Mutating a nanobody against a KaiC domain-containing protein

A tyrosine on one of the target's helices stands out at this site, with much of the nanobody's CDR2 loop gathered around it. The target is a KaiC domain-containing protein from Thermoprotei, and the sequence shown may be just one domain of it. All structures here are models, and whether a mutation strengthens, weakens or maintains binding is computed rather than measured.

Target: MSGYHLYYETVPTGIEGLDTIIGGGFIRGRTYLISGETGTAKTLTALTFLIQGALKYGEPGIYISVDETYEQFVEGARRFGWDIEDLRARGLIEVLVPEMDIVERIREKDPTAIAKSLVVSIREYVAALNAQRLVIDPIAPLVSLDKDVQVLREYIRVLVMSIEREIGTTNIITTEIPSGSGAISRYGVEEFLATGVFIMGIAKARDGSFKRVMFVRKMRWSPVHPGIYEIEIIPKAGIVVKGQVKEPLVPVTYLPTL

Starting nanobody: EVKLVESGGGLVQPGGSLRLSCAASGSLSSLFVVGWYRQTPGKQRDLVADILLFGWTNYGDSVKGRFTISRDNTKNTVYLQMNSLKPEDTAVYYCYGRPPGGGQYWGQGTQVTVSS

Predicted complex (target, then binder):
């Protein structure tokens, strides 16, 4: 069989309705950004990718929980019908919770060194679990933008580039857009590192109903169907992408200009 | 097969300390995750703490800051140092281990009672 049709191996996301929109799935070994304001289902989208990857496609995954305790994460997932401790016991998912003082460590030491140390640790757990998928949620701790932005940009850049070069998992990173900022990402670097960018939002339809939406903003090396897509949250299935929204919407959370 | 045997349980006054030990019959380093769960009557087992192969730890919220998990591969033993004990820490404590790729090993449990 000719190899021409296999230059980019696609990975099924496990997010129902997404793969057809983005040309079949994610590109193996690449990184995808989920951004949005608080409460727009970023974590659930990333978790859908990870858990459905393990359950439907036999691809073990690692979740790095930066801003939540282990117990908060486990209880949150249970409310959507996912038993994290059972998935861990089956060798399908692992949860890594970094120390809560990661920001202070980055400030006190070279951010490149801290990112590299984290990459070494992730690589060891990926190898031990034979993990194929990685989620870092969020990619960096939530901090004051004024004091720490350049330090965290360097940390994020080294972390993402090193994961892709040295580990080879298919990755989702998340970032929270500050309300009112108009930004695509929190630190202004995430979207340039990612092969694809999805912005989660809430908008109001003409009939007055609120809709959860996903804006597919960037997809390198793949066909893209631009637009805003309605999503639903379905227990055990996770995020399901519905049809493209054809009517005008009034954004409730930030959405980039169409 | 790995067998896990707990020790160090007992009766302690509020504010006191205990150190639980879990001895593994096989190599402790063959376990990807080792740790402790606890169970009170009529409730499910809750994670107390675990330590992953390369040193990362997880703690239940109610014990974080008071309990410390460690492993000593040369002694083939996992430890739980329990400080500032409270009556609500009263439970049966089970040692737990999981190899890479899944599976579970459980100890028989040791009673910890925190009471005046």
């Amino acid at each position: 069989m000719s190899g021409y049709h296999l230059y980019y191996e696609t990975v099924p996301t496990g997010i129902e309705g997404l793969d057809t929109i983005i040309g079949g799935g994610f590109i193996r070994g690449r990184t995808y950004l989920i951004s949005g304001e608080t409460g727009t289902a970023k974590t659930l989208t990333a978790l859908t990718f990870l858990i459905q990857g393990a359950l439907k496609y036999g691809e073990p995954g690692i979740y790095i929980s930066v801003d939540e305790t282990y117990e908060q994460f486990v209880e949150g997932a249970r409310r959507f019908g996912w038993d994290i401790e059972d998935l861990r016991a089956r060798g399908l998912i692992e949860v890594l919770v970094p120390e809560m003082d990661i920001v202070e460590r980055i400030r006190e030491k070279d951010p490149t060194a801290i990112a590299k140390s984290l990459v070494v640790s992730i690589r060891e757990y990926v190898a031990a679990l034979n993990a194929q998928r990685l989620v870092i949620d969020p990619i960096a701790p939530l901090v004051s933008l004024d004091k720490d932005v350049q330090v965290l940009r360097e940390y994020i850049r080294v972390l993402v580039m090193s994961i892709e070069r040295e580990i080879g998992t298919t990755n989702i990173i998340t970032t929270e857009i500050p309300s009112g900022s108009g930004a695509i990402s929190r630190y202004g670097v995430e979207e340039f590192l990612a092969t694809g960018v999805f912005i989660m939002g809430i908008a109001k339809a003409r009939d007055g109903s609120f809709k959860r939406v996903m804006f597919v903003r960037k997809m390198r090396w793949s066909p893209v169907h631009p637009g805003i897509y309605e999503i639903e949250i379905i227990p055990k299935a996770g995020i399901v992408v519905k049809g493209q929204v054809k009517e005008p919407l009034v954004p409730v959370t930030y959405l980039p200009t169409l | 097969e790995v067998k896990l045997v707990e020790s160090g349980g007992g009766l302690v006054q509020p504010g006191g300390s205990l150190r639980l030990s879990c001895a593994a019959s096989g190599s402790l380093s063959s376990l990807f995750v080792v740790g402790w769960y606890r169970q009170t009557p009529g409730k499910q087992r809750d994670l107390v703490a675990d330590i992953l192969l390369f040193g990362w730890t997880n703690y239940g919220d109610s014990v974080k800051g008071r309990f410390t998990i460690s492993r000593d591969n040369t002694k083939n033993t996992v430890y739980l140092q329990m400080n500032s004990l409270k009556p609500e820490d009263t439970a049966v404590y089970y040692c737990y281990g999981r190899p890479p790729g899944g599976g579970q090993y459980w100890g028989q449990g040791t009673q910890v009672t925190v009471s005046s």

Numbering runs sequentially along each chain, not by an antibody scheme. The tyrosine is target Tyr125, and in the starting model it touches binder Phe32, Leu52, Phe54, Gly55 and Trp56. Nearby, binder Asp50 forms a salt bridge with target Arg88, and binder Arg98 forms one with target Glu94. Each mutant is made from the best design so far, called the parent, and compared with it.

1. Binder Asn58 to Val scores far below the parent. This CDR2 asparagine rests against target Tyr70, and with valine the complex can no longer be modelled reliably. Valine branches close to the backbone and has no amide, so its shape or its lack of polarity may be at fault. The starting design remains the parent.

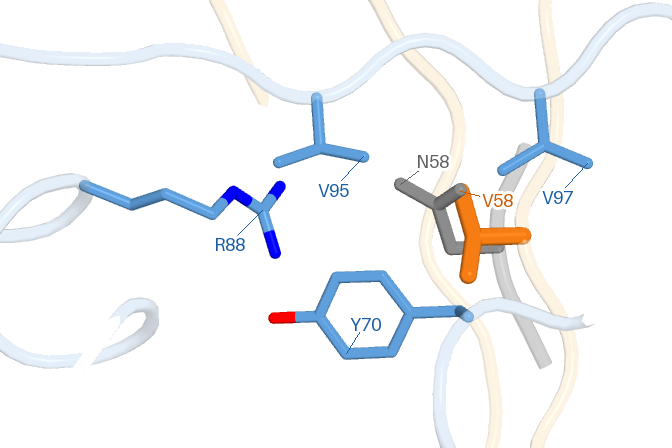
Binder Asn58 to Val near target Tyr70, Arg88, Val95 and Val97, with the old side chain gray, the new one orange and target residues blue. Here and below, any dashes link polar atoms that lie close in one sampled model; the description keeps to bonds found in a majority of the models.

2. Binder Val33 to Asp, together with Phe54 to Arg, scores far below the parent. Val33 in CDR1 only grazes target Arg88 and Glu94, while Phe54 in CDR2 lies against target Glu124 and Tyr125 and makes a backbone hydrogen bond to the latter. The mutant has no dependable placement on the target. Either new charge could in principle find an opposite one nearby, but each also replaces a nonpolar side chain, and their effects cannot be separated.

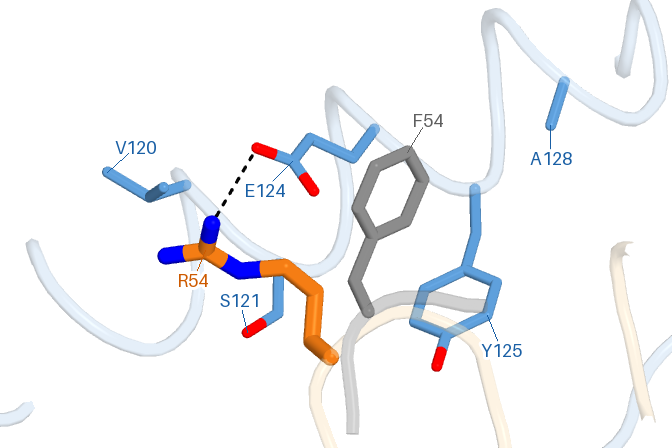
Binder Phe54 to Arg, with target Val120, Ser121, Glu124, Tyr125 and Ala128.

3. Changing binder Gly103 to Trp gives a mutant that scores far below the parent. The CDR3 glycine shares a backbone-to-backbone hydrogen bond with target Ala89, and with tryptophan the binding mode becomes uncertain. So close an approach of the main chains may leave no room for a large ring.

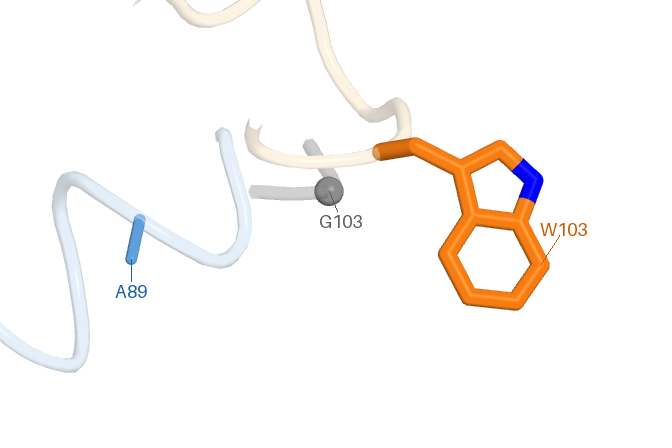
Binder Gly103 to Trp beside target Ala89.

4. With binder Phe32 to Asn and Tyr59 to Arg, the mutant scores far below the parent. The CDR1 phenylalanine touches target Glu94, Tyr125 and Ala128, and asparagine trades all this for a hydrogen bond to the Ala128 backbone. Position 59 stays peripheral, brushing target Tyr70 before and both Tyr70 and Glu71 after. Binder Asn58 gains a hydrogen bond to the backbone of target Val95. The new bonds may not repay the lost nonpolar contact, though Arg59 could share the blame.

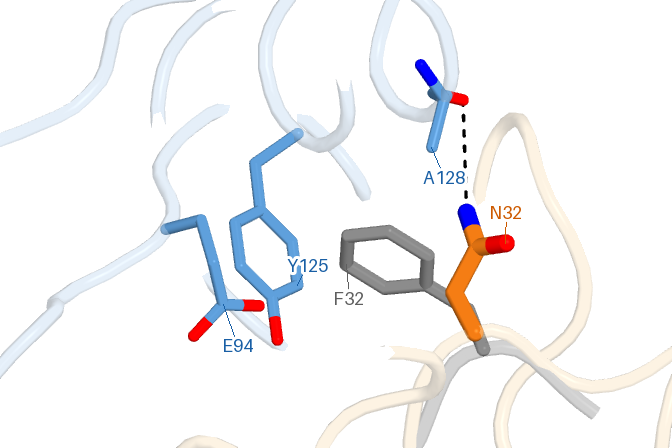
Binder Phe32 to Asn, with target Glu94, Tyr125 and Ala128.

5. Binder Val33 to Leu also scores far below the parent. Leucine, like valine, only just reaches target Arg88 and Glu94, and binder Tyr37 picks up a hydrogen bond to target Glu85. These contacts do not explain the drop. The longer side chain may disturb the nanobody's own packing or the adjacent salt bridges.

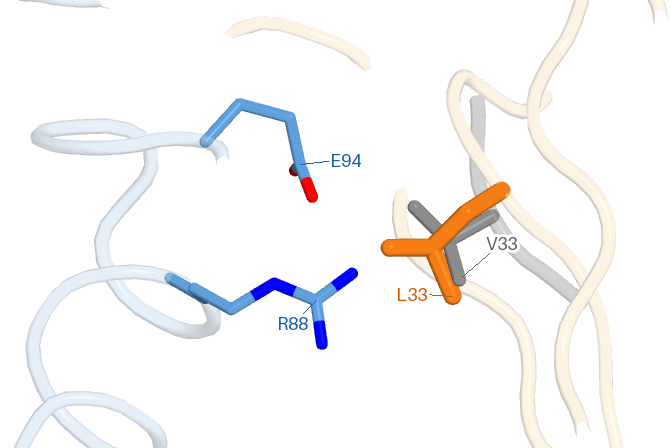
Binder Val33 to Leu near target Arg88 and Glu94.

6. The pair of binder Phe54 to Gly and Asn58 to Leu scores far below the parent. It removes the ring that lies along target Glu124 and Tyr125 and the amide next to target Tyr70, and no trustworthy complex emerges. Two CDR2 contacts change at once, so this mutant alone cannot assign the cost to either.

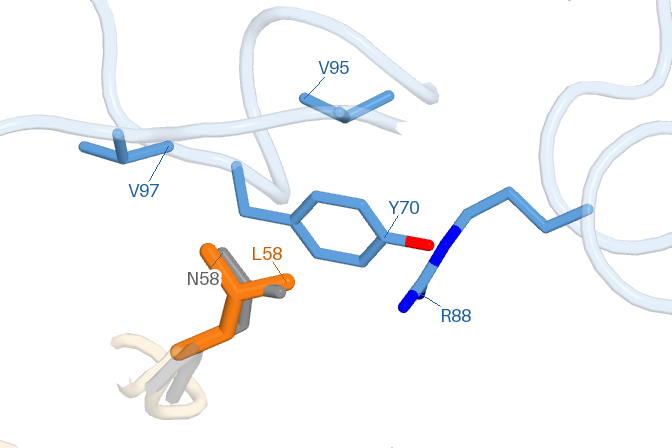
Binder Asn58 to Leu, with target Tyr70, Arg88, Val95 and Val97.

7. Mutating binder Gly103 to Asp leaves the design scoring far below the parent. In place of the backbone pairing with target Ala89, there is again no reliable model of the interface. Aspartate is much smaller than tryptophan and chemically unlike it, which suggests that the position needs glycine's lack of a side chain or its backbone freedom.

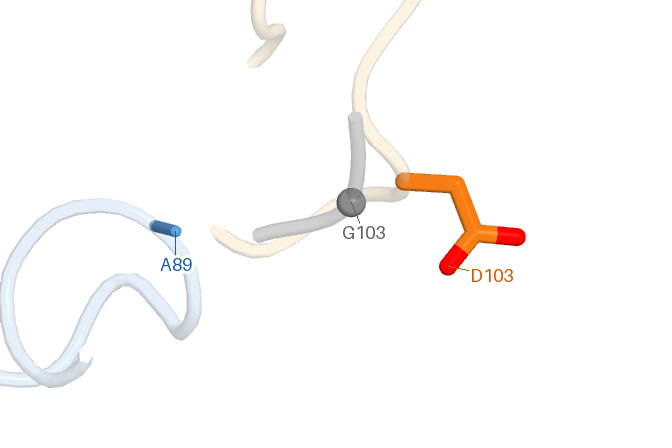
Binder Gly103 to Asp beside target Ala89.

8. Binder Gly101 to Trp scores below the parent. This CDR3 position skims target Arg90 and Gly91 with either residue, so the large ring finds no substantial new contact. It may restrict the loop while giving nothing back, although the contacts themselves show no cause.

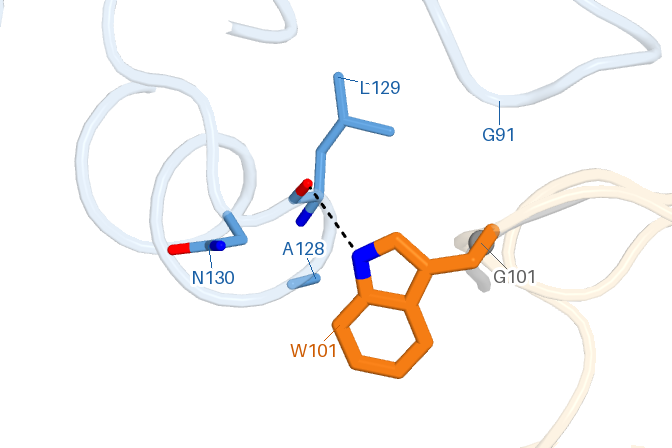
Binder Gly101 to Trp, with target Gly91, Ala128, Leu129 and Asn130.

9. On its own, binder Phe54 to Gly scores below the parent. Glycine keeps only a faint touch on target Glu124 and Tyr125, and the position's backbone hydrogen bond is gone. New hydrogen bonds, from binder Tyr37 to target Glu85 and binder Thr57 to target Glu99, apparently fail to make up for the missing ring. The loss is milder than in mutant 6, so Leu58 seems to have added to the cost there.

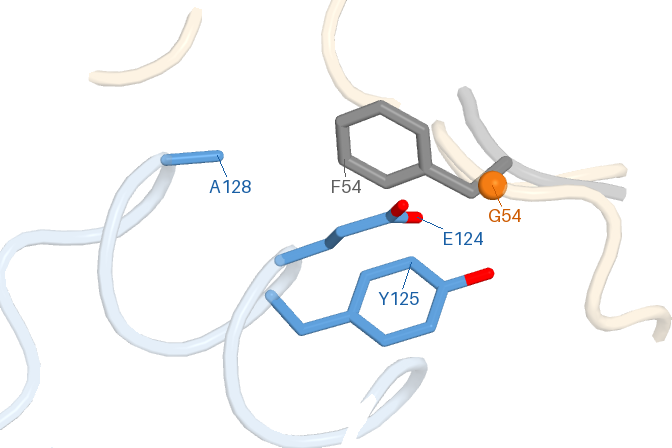
Binder Phe54 to Gly, with target Glu124, Tyr125 and Ala128.

10. The binder Phe54 to His mutant scores far below the parent. Where phenylalanine covers target Glu124 and Tyr125, histidine yields no convincing bound structure. A smaller, polar ring probably suits this helix face poorly, though it is unclear why it does worse than glycine.

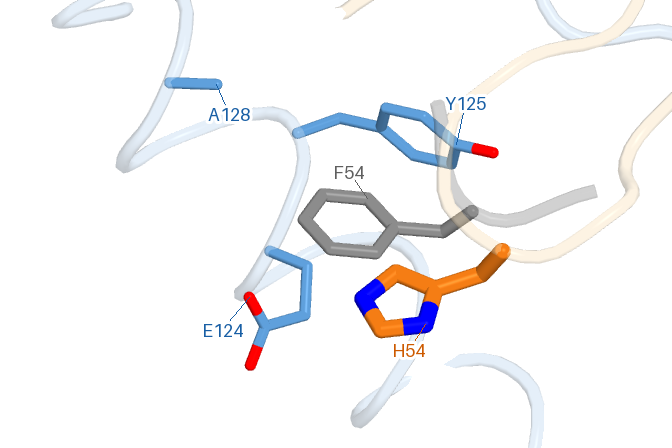
Binder Phe54 to His, with target Glu124, Tyr125 and Ala128.

11. Binder Leu52 to Ser scores above the parent. The CDR2 leucine sits against target Glu94 and Tyr125. Serine gives up Glu94, but stays in contact with Tyr125 and forms a hydrogen bond to it, while the backbone hydrogen bonds from binder Phe54, Gly55 and Trp56 to that tyrosine disappear. A small polar side chain may let the tyrosine settle more comfortably, and it removes a greasy group from beside a carboxylate. This mutant becomes the parent.

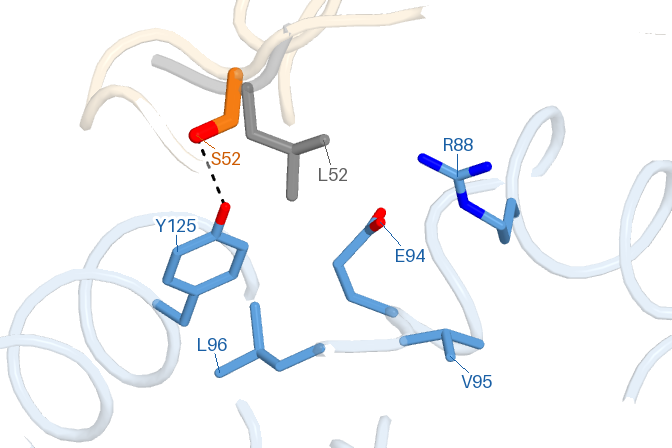
Binder Leu52 to Ser, with target Arg88, Glu94, Val95, Leu96 and Tyr125.

12. Adding binder Phe32 to Leu produces a mutant that scores above the Ser52 parent. Firm contact with target Glu94, Tyr125 and Ala128 gives way to light contact with Glu94, Ala128 and Leu129. Less contact does not itself explain a gain, but leucine may relieve crowding while staying nonpolar, unlike the asparagine in mutant 4. The parent now carries Leu32 and Ser52.

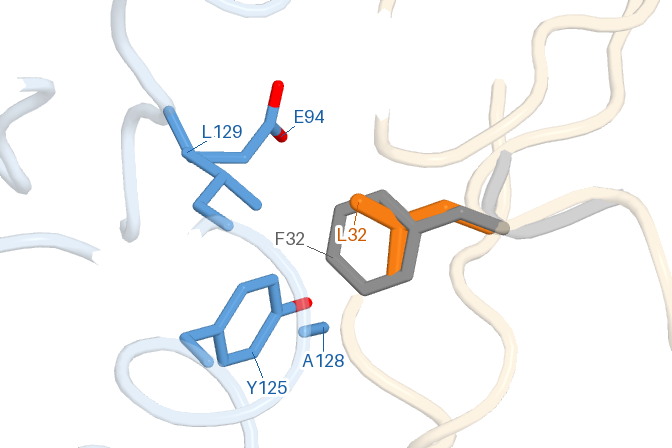
Binder Phe32 to Leu, with target Glu94, Tyr125, Ala128 and Leu129.

13. Combining binder Phe54 to Gly with Gly101 to Leu scores far below the parent. Phe54 by now spans target Glu124, Tyr125 and Ala128, while Gly101 lies at the fringe near target Arg90 and Gly91. The mutant cannot be positioned with any certainty. Removing the ring and enlarging position 101 each cost something earlier, so both may contribute.

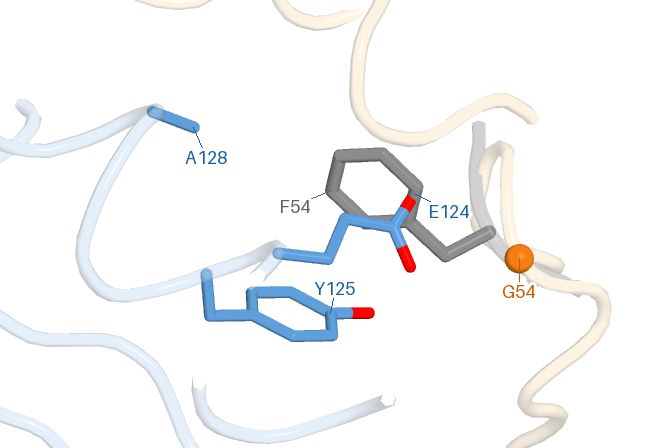
Binder Phe54 to Gly, shown with target Glu124, Tyr125 and Ala128.

14. Binder Leu53 to Lys, made with Asn58 to Leu, scores above the parent. Position 53 has no lasting target contact before or after. Leu58 keeps the contact with target Tyr70 and extends it to Val97, and binder Pro100 comes to rest on target Ala128. Leucine may bridge the ring and the valine in a way that the shorter Val58 could not, while lysine may suit an outward-facing position. Neither mutation can take sole credit, especially as Leu58 fared badly alongside Gly54 in an earlier parent. Both are carried forward.

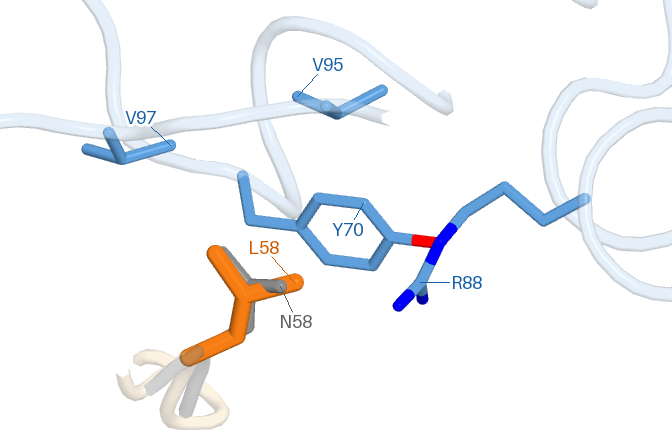
Binder Asn58 to Leu, shown with target Tyr70, Arg88, Val95 and Val97.

15. Binder Phe54 to Leu scores far below the parent. Leucine still lies against target Glu124 and Tyr125 but no longer reaches Ala128. Together with the other substitutions here, this suggests that the helix needs a broad, flat, nonpolar ring and that hydrophobicity alone is not enough. The parent keeps Phe54.

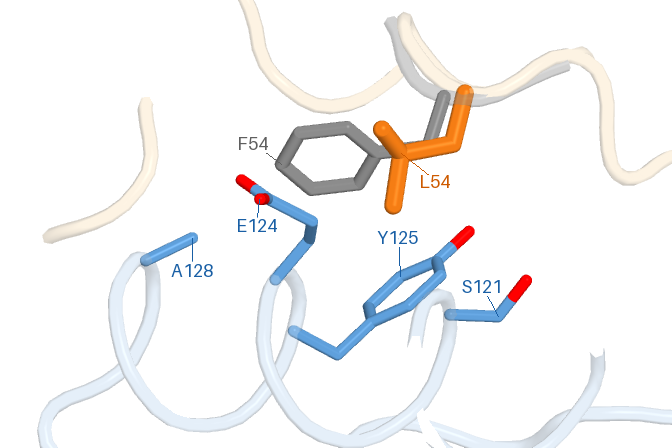
Binder Phe54 to Leu, with target Ser121, Glu124, Tyr125 and Ala128.

The best design is mutant 14, which carries Leu32, Ser52, Lys53 and Leu58. It scores far above the starting nanobody, and its interface is predicted with confidence.

Final nanobody: EVKLVESGGGLVQPGGSLRLSCAASGSLSSLLVVGWYRQTPGKQRDLVADISKFGWTLYGDSVKGRFTISRDNTKNTVYLQMNSLKPEDTAVYYCYGRPPGGGQYWGQGTQVTVSS

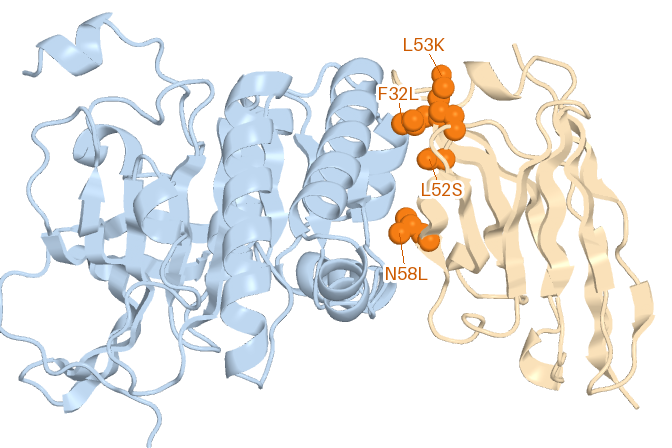
The final complex, with the target pale blue, the binder pale orange and the side chains that differ from the start as orange spheres.

The predictions favor a binder that surrounds target Tyr125 with well-matched side chains: phenylalanine at 54 along the helix, a small hydrogen-bonding serine at 52, and leucine at 32, which meets the tyrosine in the final model. At target Tyr70 and Val97 they favor leucine at binder position 58, at least when it comes with Lys53 in this background. Next to target Ala89 they favor glycine at 103, with its backbone hydrogen bond.

Other contacts persist from start to finish but are never tested by mutation. Binder Trp56 lies among target Leu96, Val97, Pro98, Leu118, Ser121 and Tyr125. Binder Asp50 and Arg98 pair with target Arg88 and Glu94, and binder Leu47 and Asp61 meet the patch from target Thr69 to Glu71.

The predictions argue against replacing Phe54, adding a side chain at 101 or 103, lengthening Val33, or putting valine at 58. Extra hydrogen bonds are a poor guide in themselves, since several mutants gain them and still score below their parent.